# Fitting an antibody to receptor-type tyrosine-protein phosphatase beta

A surface of strands and loops that mixes aromatic rings with polar groups poses a double problem: an antibody must cover the oily parts while compensating the polar ones for the water they lose. Here that surface belongs to a fibronectin type-III domain of human receptor-type tyrosine-protein phosphatase beta.

Target: APSPPSLMSFADIANTSLAITWKGPPDWTDYNDFELQWLPRDALTVFNPYNNRKSEGRIVYGLRPGRSYQFNVKTVSGDSWKTYSKPIFGSVRTKPD

Starting antibody Fv: VH: QVQLVQSGAEVKKPGASVKVSCKASGYNFTKYFIHWVRQAPGQGLEWMGYILSPYGITKYAQNFQDRVTMTRDTSISTAYMELSRLRSDDTAVYYCARNPDGLGPQVMGYWGQGTTVTVSS VL: DIVMSQSPSSLSASVGDRVTITCKSSQSVYSSESEIDLLAWYQQKPGKSPKLLIYWASTRESGVPDRFSGSGSGTDFTLTISSLQPEDFATYYCQQSLNGFTFGQGTKLEIK

Computed backbone of the complex, before any changes:
């Protein structure tokens, strides 16, 4: 299994959006993507502004105001036979209306 | 209130370039995407690309990838679209558009007034 | 690329009529990651910029009258205007944003 990411951080925290970043695994890791998940599982969109699956962050839109979310990120390796790292976790609350 | 005010009409010859500006006001320019969309006379809407203002990250439609450059100047809250090697079928109204608050670049909620570019010999 | 096809290309209707416009995509526009359909509807009047009506297939943008509604999923989507008003005569576009950004060719709604 690939090494996990590290150093999850949140930026540009608004009432319905935020940026999330992390540090990718060590340079020697064979990986091609990251998987982002969240709880509670509200309808929202995840956007990759760099259009590169190995980019170390995403922008999340459509969050509810004043609501706590837990995000997790895993490193992904492989194409047809995917393997995943252990997740890292971070929590954040959106600003109120 | 959010406003996008575009530069004036242009008349160009084939082979020239045009640079259209889109000046933003009423919001934090560095937090949003600017899309460029064109519309030839009597035709539908055609997406050309976007720029993410804080970082200058761009994505272009395949049809325009070798001819279009999108930039911005954050100090004056202005986005630019430059289209090179103009042809007569580039005659169109060119719009800039911004995503709505709380929604990502998937939709275009605020539109500039449009800039008419005419390419004729 | 995802091709968006609208039907009909044009139609004539009277004030008070119920109107239905369809949009079909060549591939699903459903985001499994976000669990939503990335489909929007726009209105454009002659000489004016487009105006966003509906996003996520069925969610009305703020300030849009409730006579406008969107429905559908996957590849088949519908915009319905329940009782036409004089200001609704315009051209309507669907747009997908799952993979790139593609507009339908438009549907022109004219006074009968």
């Amino acid at each position: 299994a690939p090494s996990p990411p590290s150093l999850m951080s949140f930026a540009d925290i608004a009432n319905t959006s935020l940026a999330i970043t992390w540090k990718g695994p060590p340079d020697w890791t064979d990986y091609n993507d990251f998987e982002l998940q969240w709880l509670p599982r509200d309808a929202l969109t995840v956007f990759n502004p760099y259009n590169n699956r190995k980019s170390e962050g995403r922008i999340v839109y459509g969050l509810r105001p004043g609501r706590s979310y837990q995000f997790n990120v895993k490193t992904v390796s492989g194409d047809s036979w995917k393997t995943y790292s252990k997740p890292i976790f971070g929590s954040v609350r959106t600003k109120p209306d | 209130q959010v406003q996008l005010v575009q530069s004036g009409a242009e008349v160009k010859k084939p082979g020239a370039s045009v640079k259209v500006s889109c000046k933003a006001s009423g919001y934090n320019f560095t937090k949003y995407f600017i899309h460029w969309v064109r519309q030839a006379p009597g035709q539908g809407l055609e997406w050309m690309g976007y720029i993410l203002s804080p970082y200058g990250i761009t994505k272009y439609a395949q049809n325009f990838q070798d001819r279009v450059t999108m930039t911005r100047d954050t100090s004056i809250s202005t986005a630019y679209m430059e289209l090179s090697r103009l042809r007569s079928d580039d005659t169109a109204v060119y719009y800039c558009a911004r995503n709505p608050d709380g929604l990502g670049p998937q939709v275009m909620g605020y539109w500039g007034q449009g800039t008419t570019v005419t390419v004729s010999s | 690329d995802i091709v968006m096809s609208q039907s009909p290309s044009s139609l004539s209707a009277s004030v008070g009529d119920r109107v239905t416009i369809t949009c079909k995509s060549s591939q699903s526009v459903y985001s499994s990651e976000s669990e939503i359909d990335l489909l929007a509807w726009y209105q454009q009047k002659p000489g004016k910029s487009p105006k966003l009506l509906i996003y996520w297939a069925s969610t009305r943008e703020s300030g849009v009258p409730d006579r406008f509604s969107g429905s559908g999923s996957g590849t088949d989507f519908t915009l319905t205007i329940s009782s036409l008003q004089p200001e609704d005569f315009a051209t309507y576009y669907c747009q997908q944003s799952l993979n790139g950004f593609t507009f339908g060719q438009g549907t022109k709604l004219e006074i009968k």

All structures and binding effects here are computed, and confirming them would take experiments. Numbering is sequential along each chain. Each mutant is built on and compared with the template, the best design so far.

## Light E33V

Valine replaces light E33 in CDR-L1. The starting antibody cannot be placed reliably on the target, so the glutamate's partners are unknown. The mutant is predicted to be a worse binder. Its placement is also uncertain, leaving the cost of removing the charge unexplained.

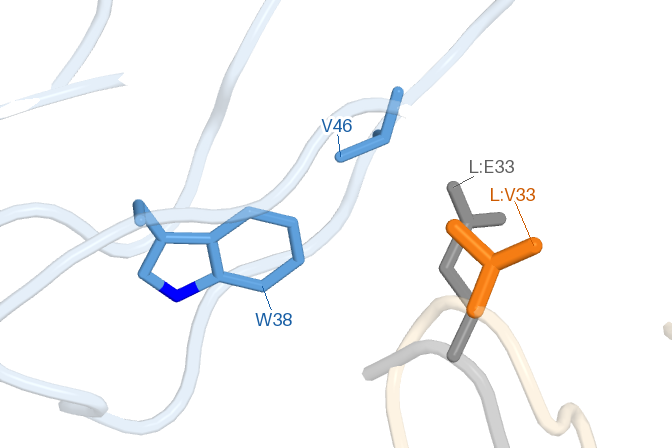
Light E33V near target W38 and V46, with the old side chain gray, the new one orange and target residues blue. Here and below, any dashes link polar atoms that lie close in one sampled model; the text counts only contacts that most of the models share.

## Heavy I57W

Heavy I57 in CDR-H2, with no assignable contacts, becomes a bulky tryptophan. Predicted binding deteriorates versus the template. No dependable arrangement emerges to show what the ring does.

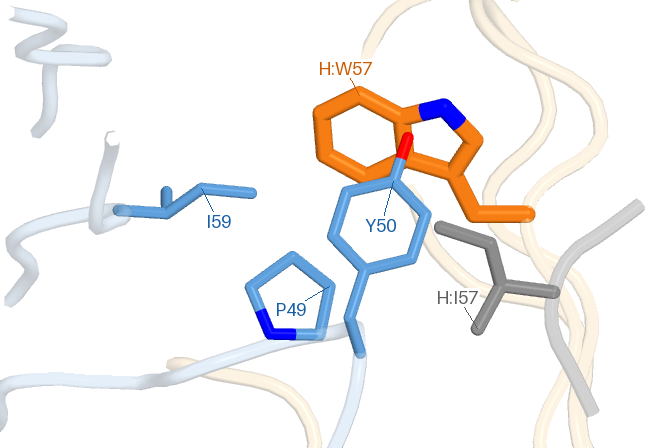
Heavy I57W near target P49, Y50 and I59.

## Heavy I57R

The same isoleucine becomes a flexible, positively charged arginine. With this substitution, the complex is expected to be less stable. The geometry remains too uncertain to suggest why.

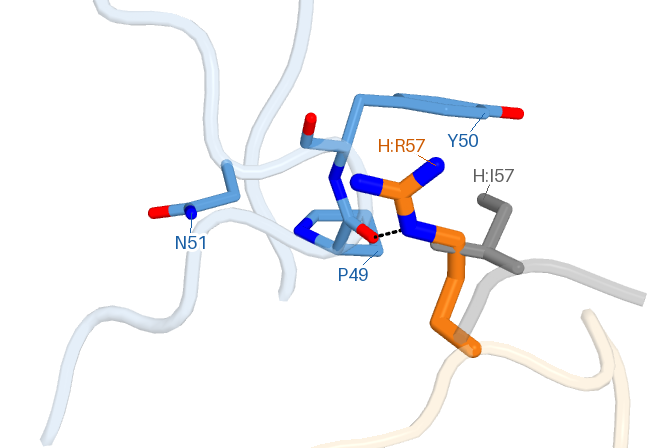
Heavy I57R near target P49, Y50 and N51.

## Heavy Q106H

Heavy Q106 in CDR-H3, its partners likewise unknown, trades an amide for histidine's ring. When this change is applied, modelled binding weakens. No trustworthy contacts appear, and the starting antibody remains the template.

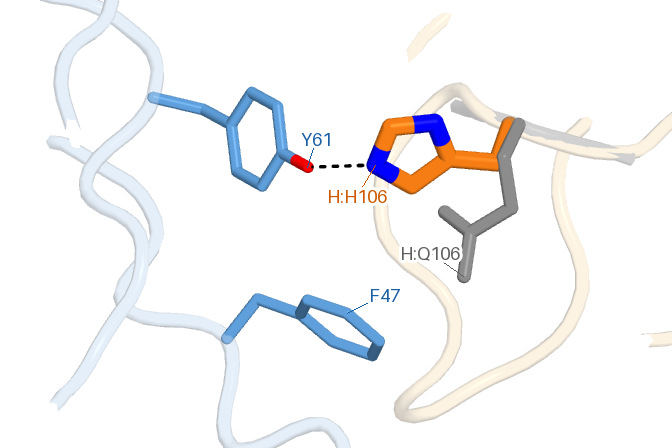
Heavy Q106H near target F47 and Y61, with the old binder overlaid on the new pose.

## Heavy N99Q

Heavy N99 in CDR-H3, also without defined contacts, becomes glutamine, one methylene longer. The predicted binding outlook is strongly positive. The antibody now adopts a definite position, although heavy Q99 only grazes target Y61. The benefit may be indirect, perhaps through the shape of CDR-H3. This mutant becomes the template.

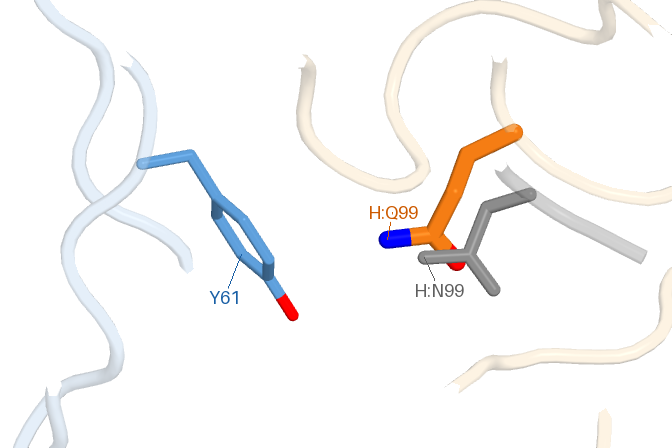
Heavy N99Q beside target Y61.

## Heavy I34L

Heavy I34 in CDR-H1, which has no lasting contact with the target, becomes its isomer leucine. The prediction is a better binder. Leucine makes no consistent contact either, so its different branching may adjust the antibody's internal packing beside heavy F33. The template now carries heavy N99Q+I34L.

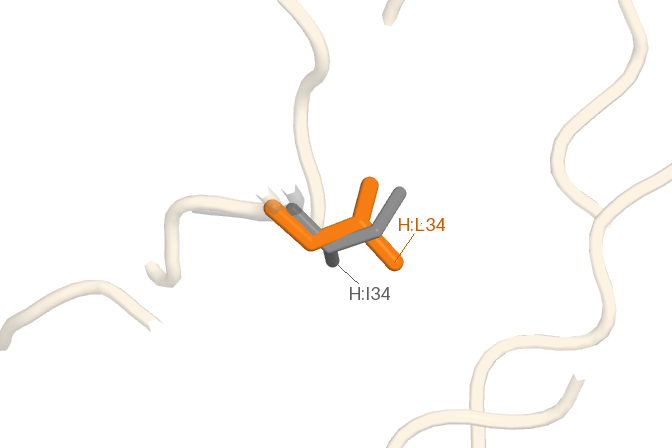
Heavy I34L, with no target residue close enough to draw.

## Heavy Q106H on the N99Q+I34L template

In this template, heavy Q106 hydrogen-bonds to target T45 and the backbone of target V46, and rests against target F47. With histidine in its place, predicted binding deteriorates. The ring still meets target F47 but makes neither hydrogen bond, which probably explains the decline. Light S34 picks up a bond to the target V46 backbone, apparently without compensating.

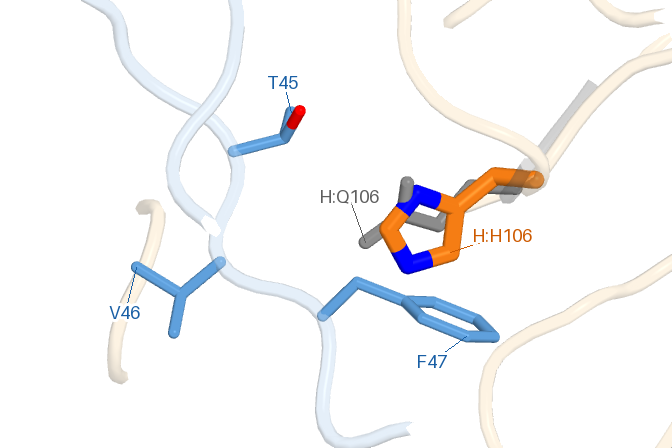
Heavy Q106H near target T45, V46 and F47.

## Heavy I57L

Heavy I57 lies against target P49 and Y50. Assuming it becomes leucine, the modelled complex is much less stable. Leucine keeps both partners, so the local contacts do not explain the drop. Elsewhere, heavy K59 leaves target N51, and light E33 exchanges target W38 for a salt bridge with target R58. Altered branching may shift how the whole antibody sits.

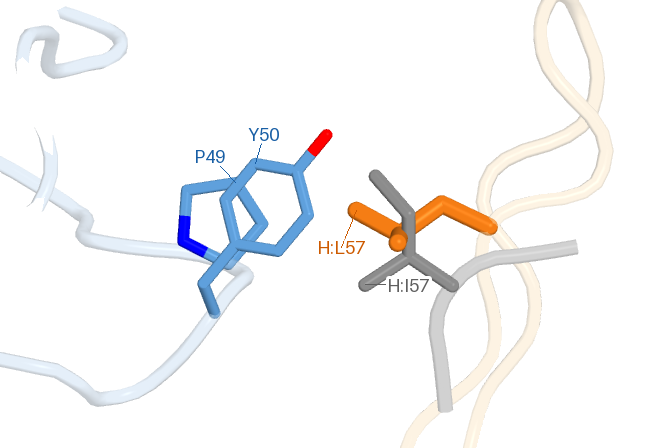
Heavy I57L beside target P49 and Y50.

## Light I36K

Light I36 in CDR-L1 covers target A43. When lysine replaces it, binding is expected to weaken sharply. Lysine only brushes that alanine, and neighbouring light E33 and S34 lose their holds on target W38 and the L44 backbone, respectively. A flexible, charged side chain is probably a poor cover for this small nonpolar spot.

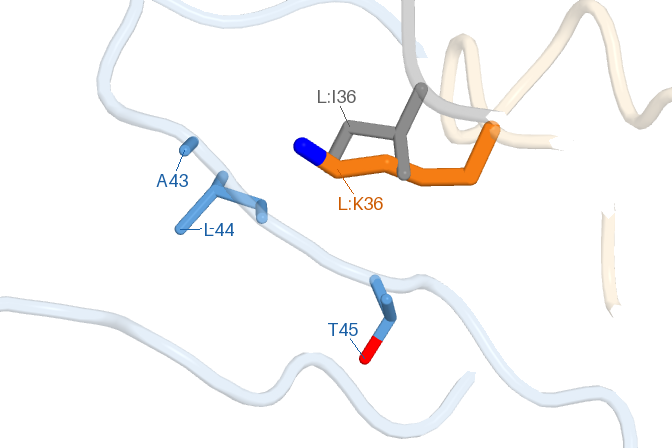
Light I36K near target A43, L44 and T45.

## Heavy P105Y

Heavy P105 in CDR-H3 nestles against target F47 and Y61. With tyrosine here, the computed binding outlook is strongly negative. The antibody no longer has a reliable placement. Tyrosine may be too large for the space, and it also removes proline's constraint on the loop backbone.

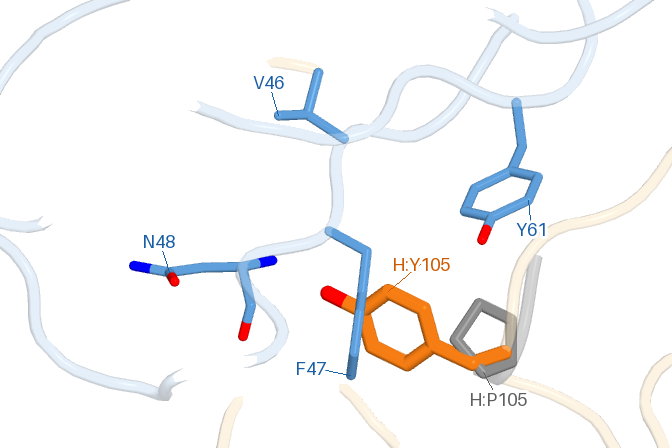
Heavy P105Y overlaid on the template's pose, near target V46, F47, N48 and Y61.

## Heavy P105R

Arginine replaces the same proline beside the two target rings. The prediction is a much worse binder. Again, no well-defined complex emerges. Since an aromatic and a charged replacement fare alike, proline's compactness or rigidity probably matters.

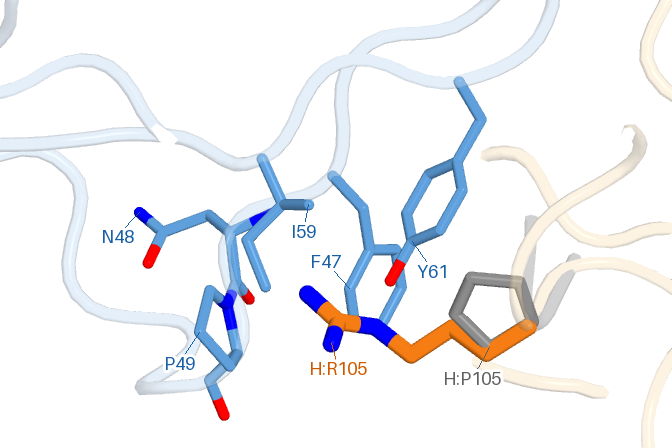
Heavy P105R overlaid on the template's pose, near target F47, P49, I59 and Y61.

## Heavy Y50R

Heavy Y50 in CDR-H2 touches target F47 and P49 and hydrogen-bonds to the latter's backbone. With arginine here, predicted binding deteriorates greatly versus the template. Arginine retains only target F47, while heavy I57 loses target P49 and light F101 loses target F47. Tyrosine seems suited to this spot because it combines a flat packing surface with a firmly positioned hydroxyl.

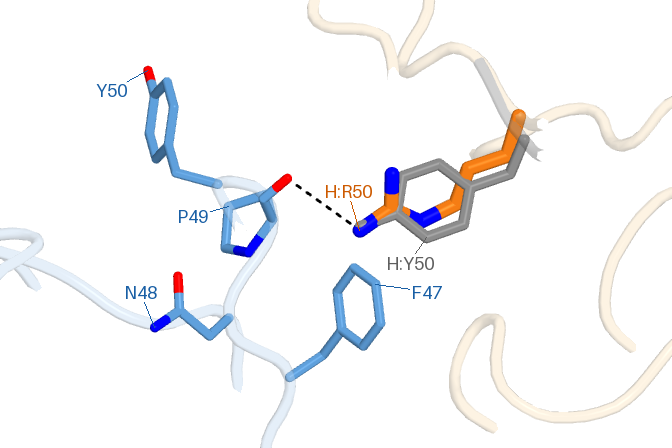
Heavy Y50R near target F47, N48, P49 and Y50.

## Heavy Q106V

Heavy Q106 bonds to target T45 and the V46 backbone while touching target F47. Assuming it becomes valine, the complex is expected to be far less stable. Valine merely leans on target T45, as its side chain cannot form hydrogen bonds. Together with the histidine result, this suggests that the target strand needs glutamine's reach and amide group.

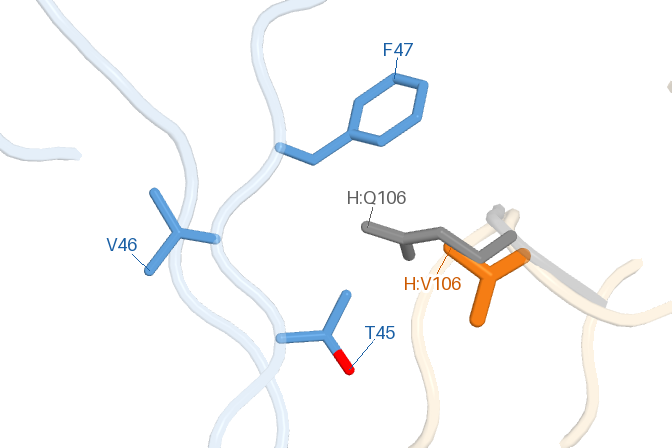
Heavy Q106V near target T45, V46 and F47.

## Heavy F33V

Heavy F33 in CDR-H1 spans target F47, P49 and I59. When it shrinks to valine, modelled binding weakens greatly. Valine reaches only target F47, which in turn loses contact with heavy Q106 and light F101. Being hydrophobic is apparently not enough: this patch seems to need the breadth of the ring.

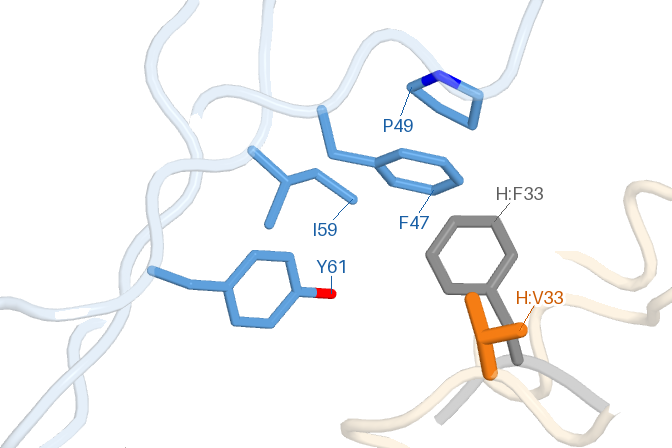
Heavy F33V near target F47, P49, I59 and Y61.

## Light E33Y

Light E33 lies along target W38 and V46, and its backbone hydrogen-bonds to target R41. For tyrosine, the predicted binding outlook is strongly negative. It keeps the backbone bond and target V46 but swaps target W38 for target E35. Heavy Q106 also loses its bond to the target V46 backbone, suggesting that the bulky ring disturbs the fit beyond its own loop.

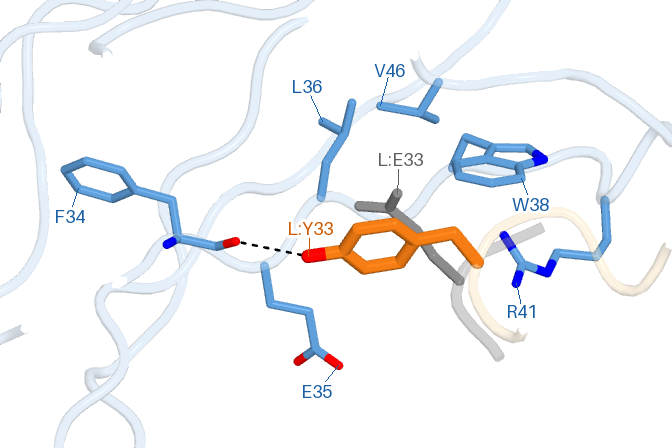
Light E33Y near target E35, W38, R41 and V46.

## Heavy F33P

Proline replaces the heavy F33 ring that covers target F47, P49 and I59. The mutant is predicted to bind far worse. Proline loses all three partners and only skims target Y61, while heavy Q106 lets go of target F47 and the V46 backbone. As with valine, lost coverage is the likely cause, perhaps compounded by backbone strain.

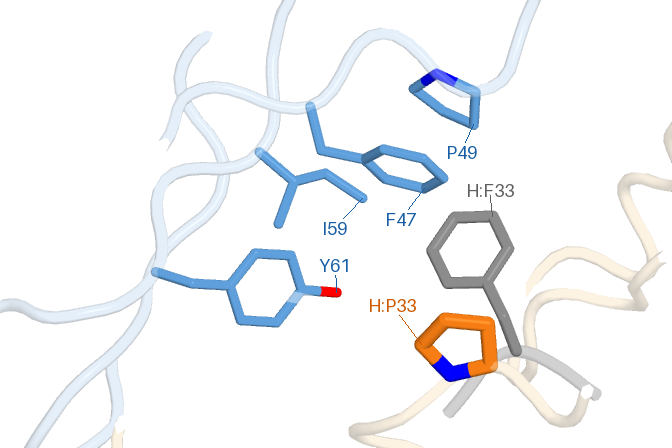
Heavy F33P near target F47, P49, I59 and Y61.

## Light I36T

Light I36, in contact with target A43, becomes the smaller, polar threonine. Computed binding falls far below the template's. Threonine leaves the alanine and scarcely reaches target T45. Light E33 gains a salt bridge with target R58 but loses target W38 and R41. Like lysine, threonine may remove a nonpolar support that positions CDR-L1.

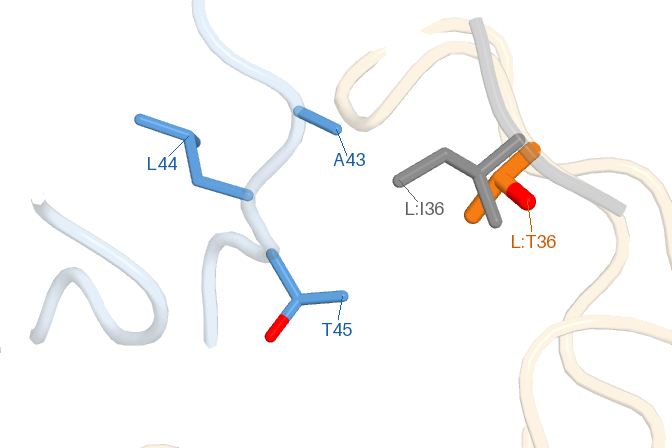
Light I36T near target A43, L44 and T45.

## Heavy N99Q+I34L

The best design overall carries heavy N99Q+I34L. It is predicted to bind far better than the starting antibody, with a confidently modelled interface.

Final antibody: VH: QVQLVQSGAEVKKPGASVKVSCKASGYNFTKYFLHWVRQAPGQGLEWMGYILSPYGITKYAQNFQDRVTMTRDTSISTAYMELSRLRSDDTAVYYCARQPDGLGPQVMGYWGQGTTVTVSS VL: DIVMSQSPSSLSASVGDRVTITCKSSQSVYSSESEIDLLAWYQQKPGKSPKLLIYWASTRESGVPDRFSGSGSGTDFTLTISSLQPEDFATYYCQQSLNGFTFGQGTKLEIK

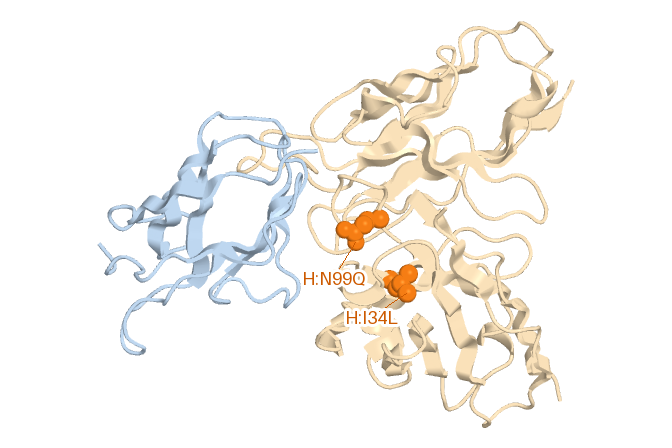
The whole final complex, with the target pale blue, the binder pale orange and side chains that differ from the start as orange spheres.

## What this target wants

The predictions favor close-fitting rings around target F47 and P49: a broad aromatic at heavy F33, a hydrogen-bonding aromatic at heavy Y50 and a compact proline at heavy P105. Heavy L52, heavy I57 and light F101 extend this cover, with isoleucine preferred even over leucine at heavy 57.

Along target T45 and V46, they favor the amide of heavy Q106. Nearby, nonpolar light I36 and W56 cover target A43, light S34 bonds to the target L44 backbone, and light E35 pairs with target R41. At light 33, glutamate is preferred over valine or tyrosine.

The models argue against shrinking heavy F33, enlarging heavy P105, making light I36 polar or sacrificing the hydrogen bonds of heavy Y50 and Q106. The predicted gains come from conservative substitutions, glutamine at heavy 99 and leucine at heavy 34, which make little or no target contact and may instead support the loops that do.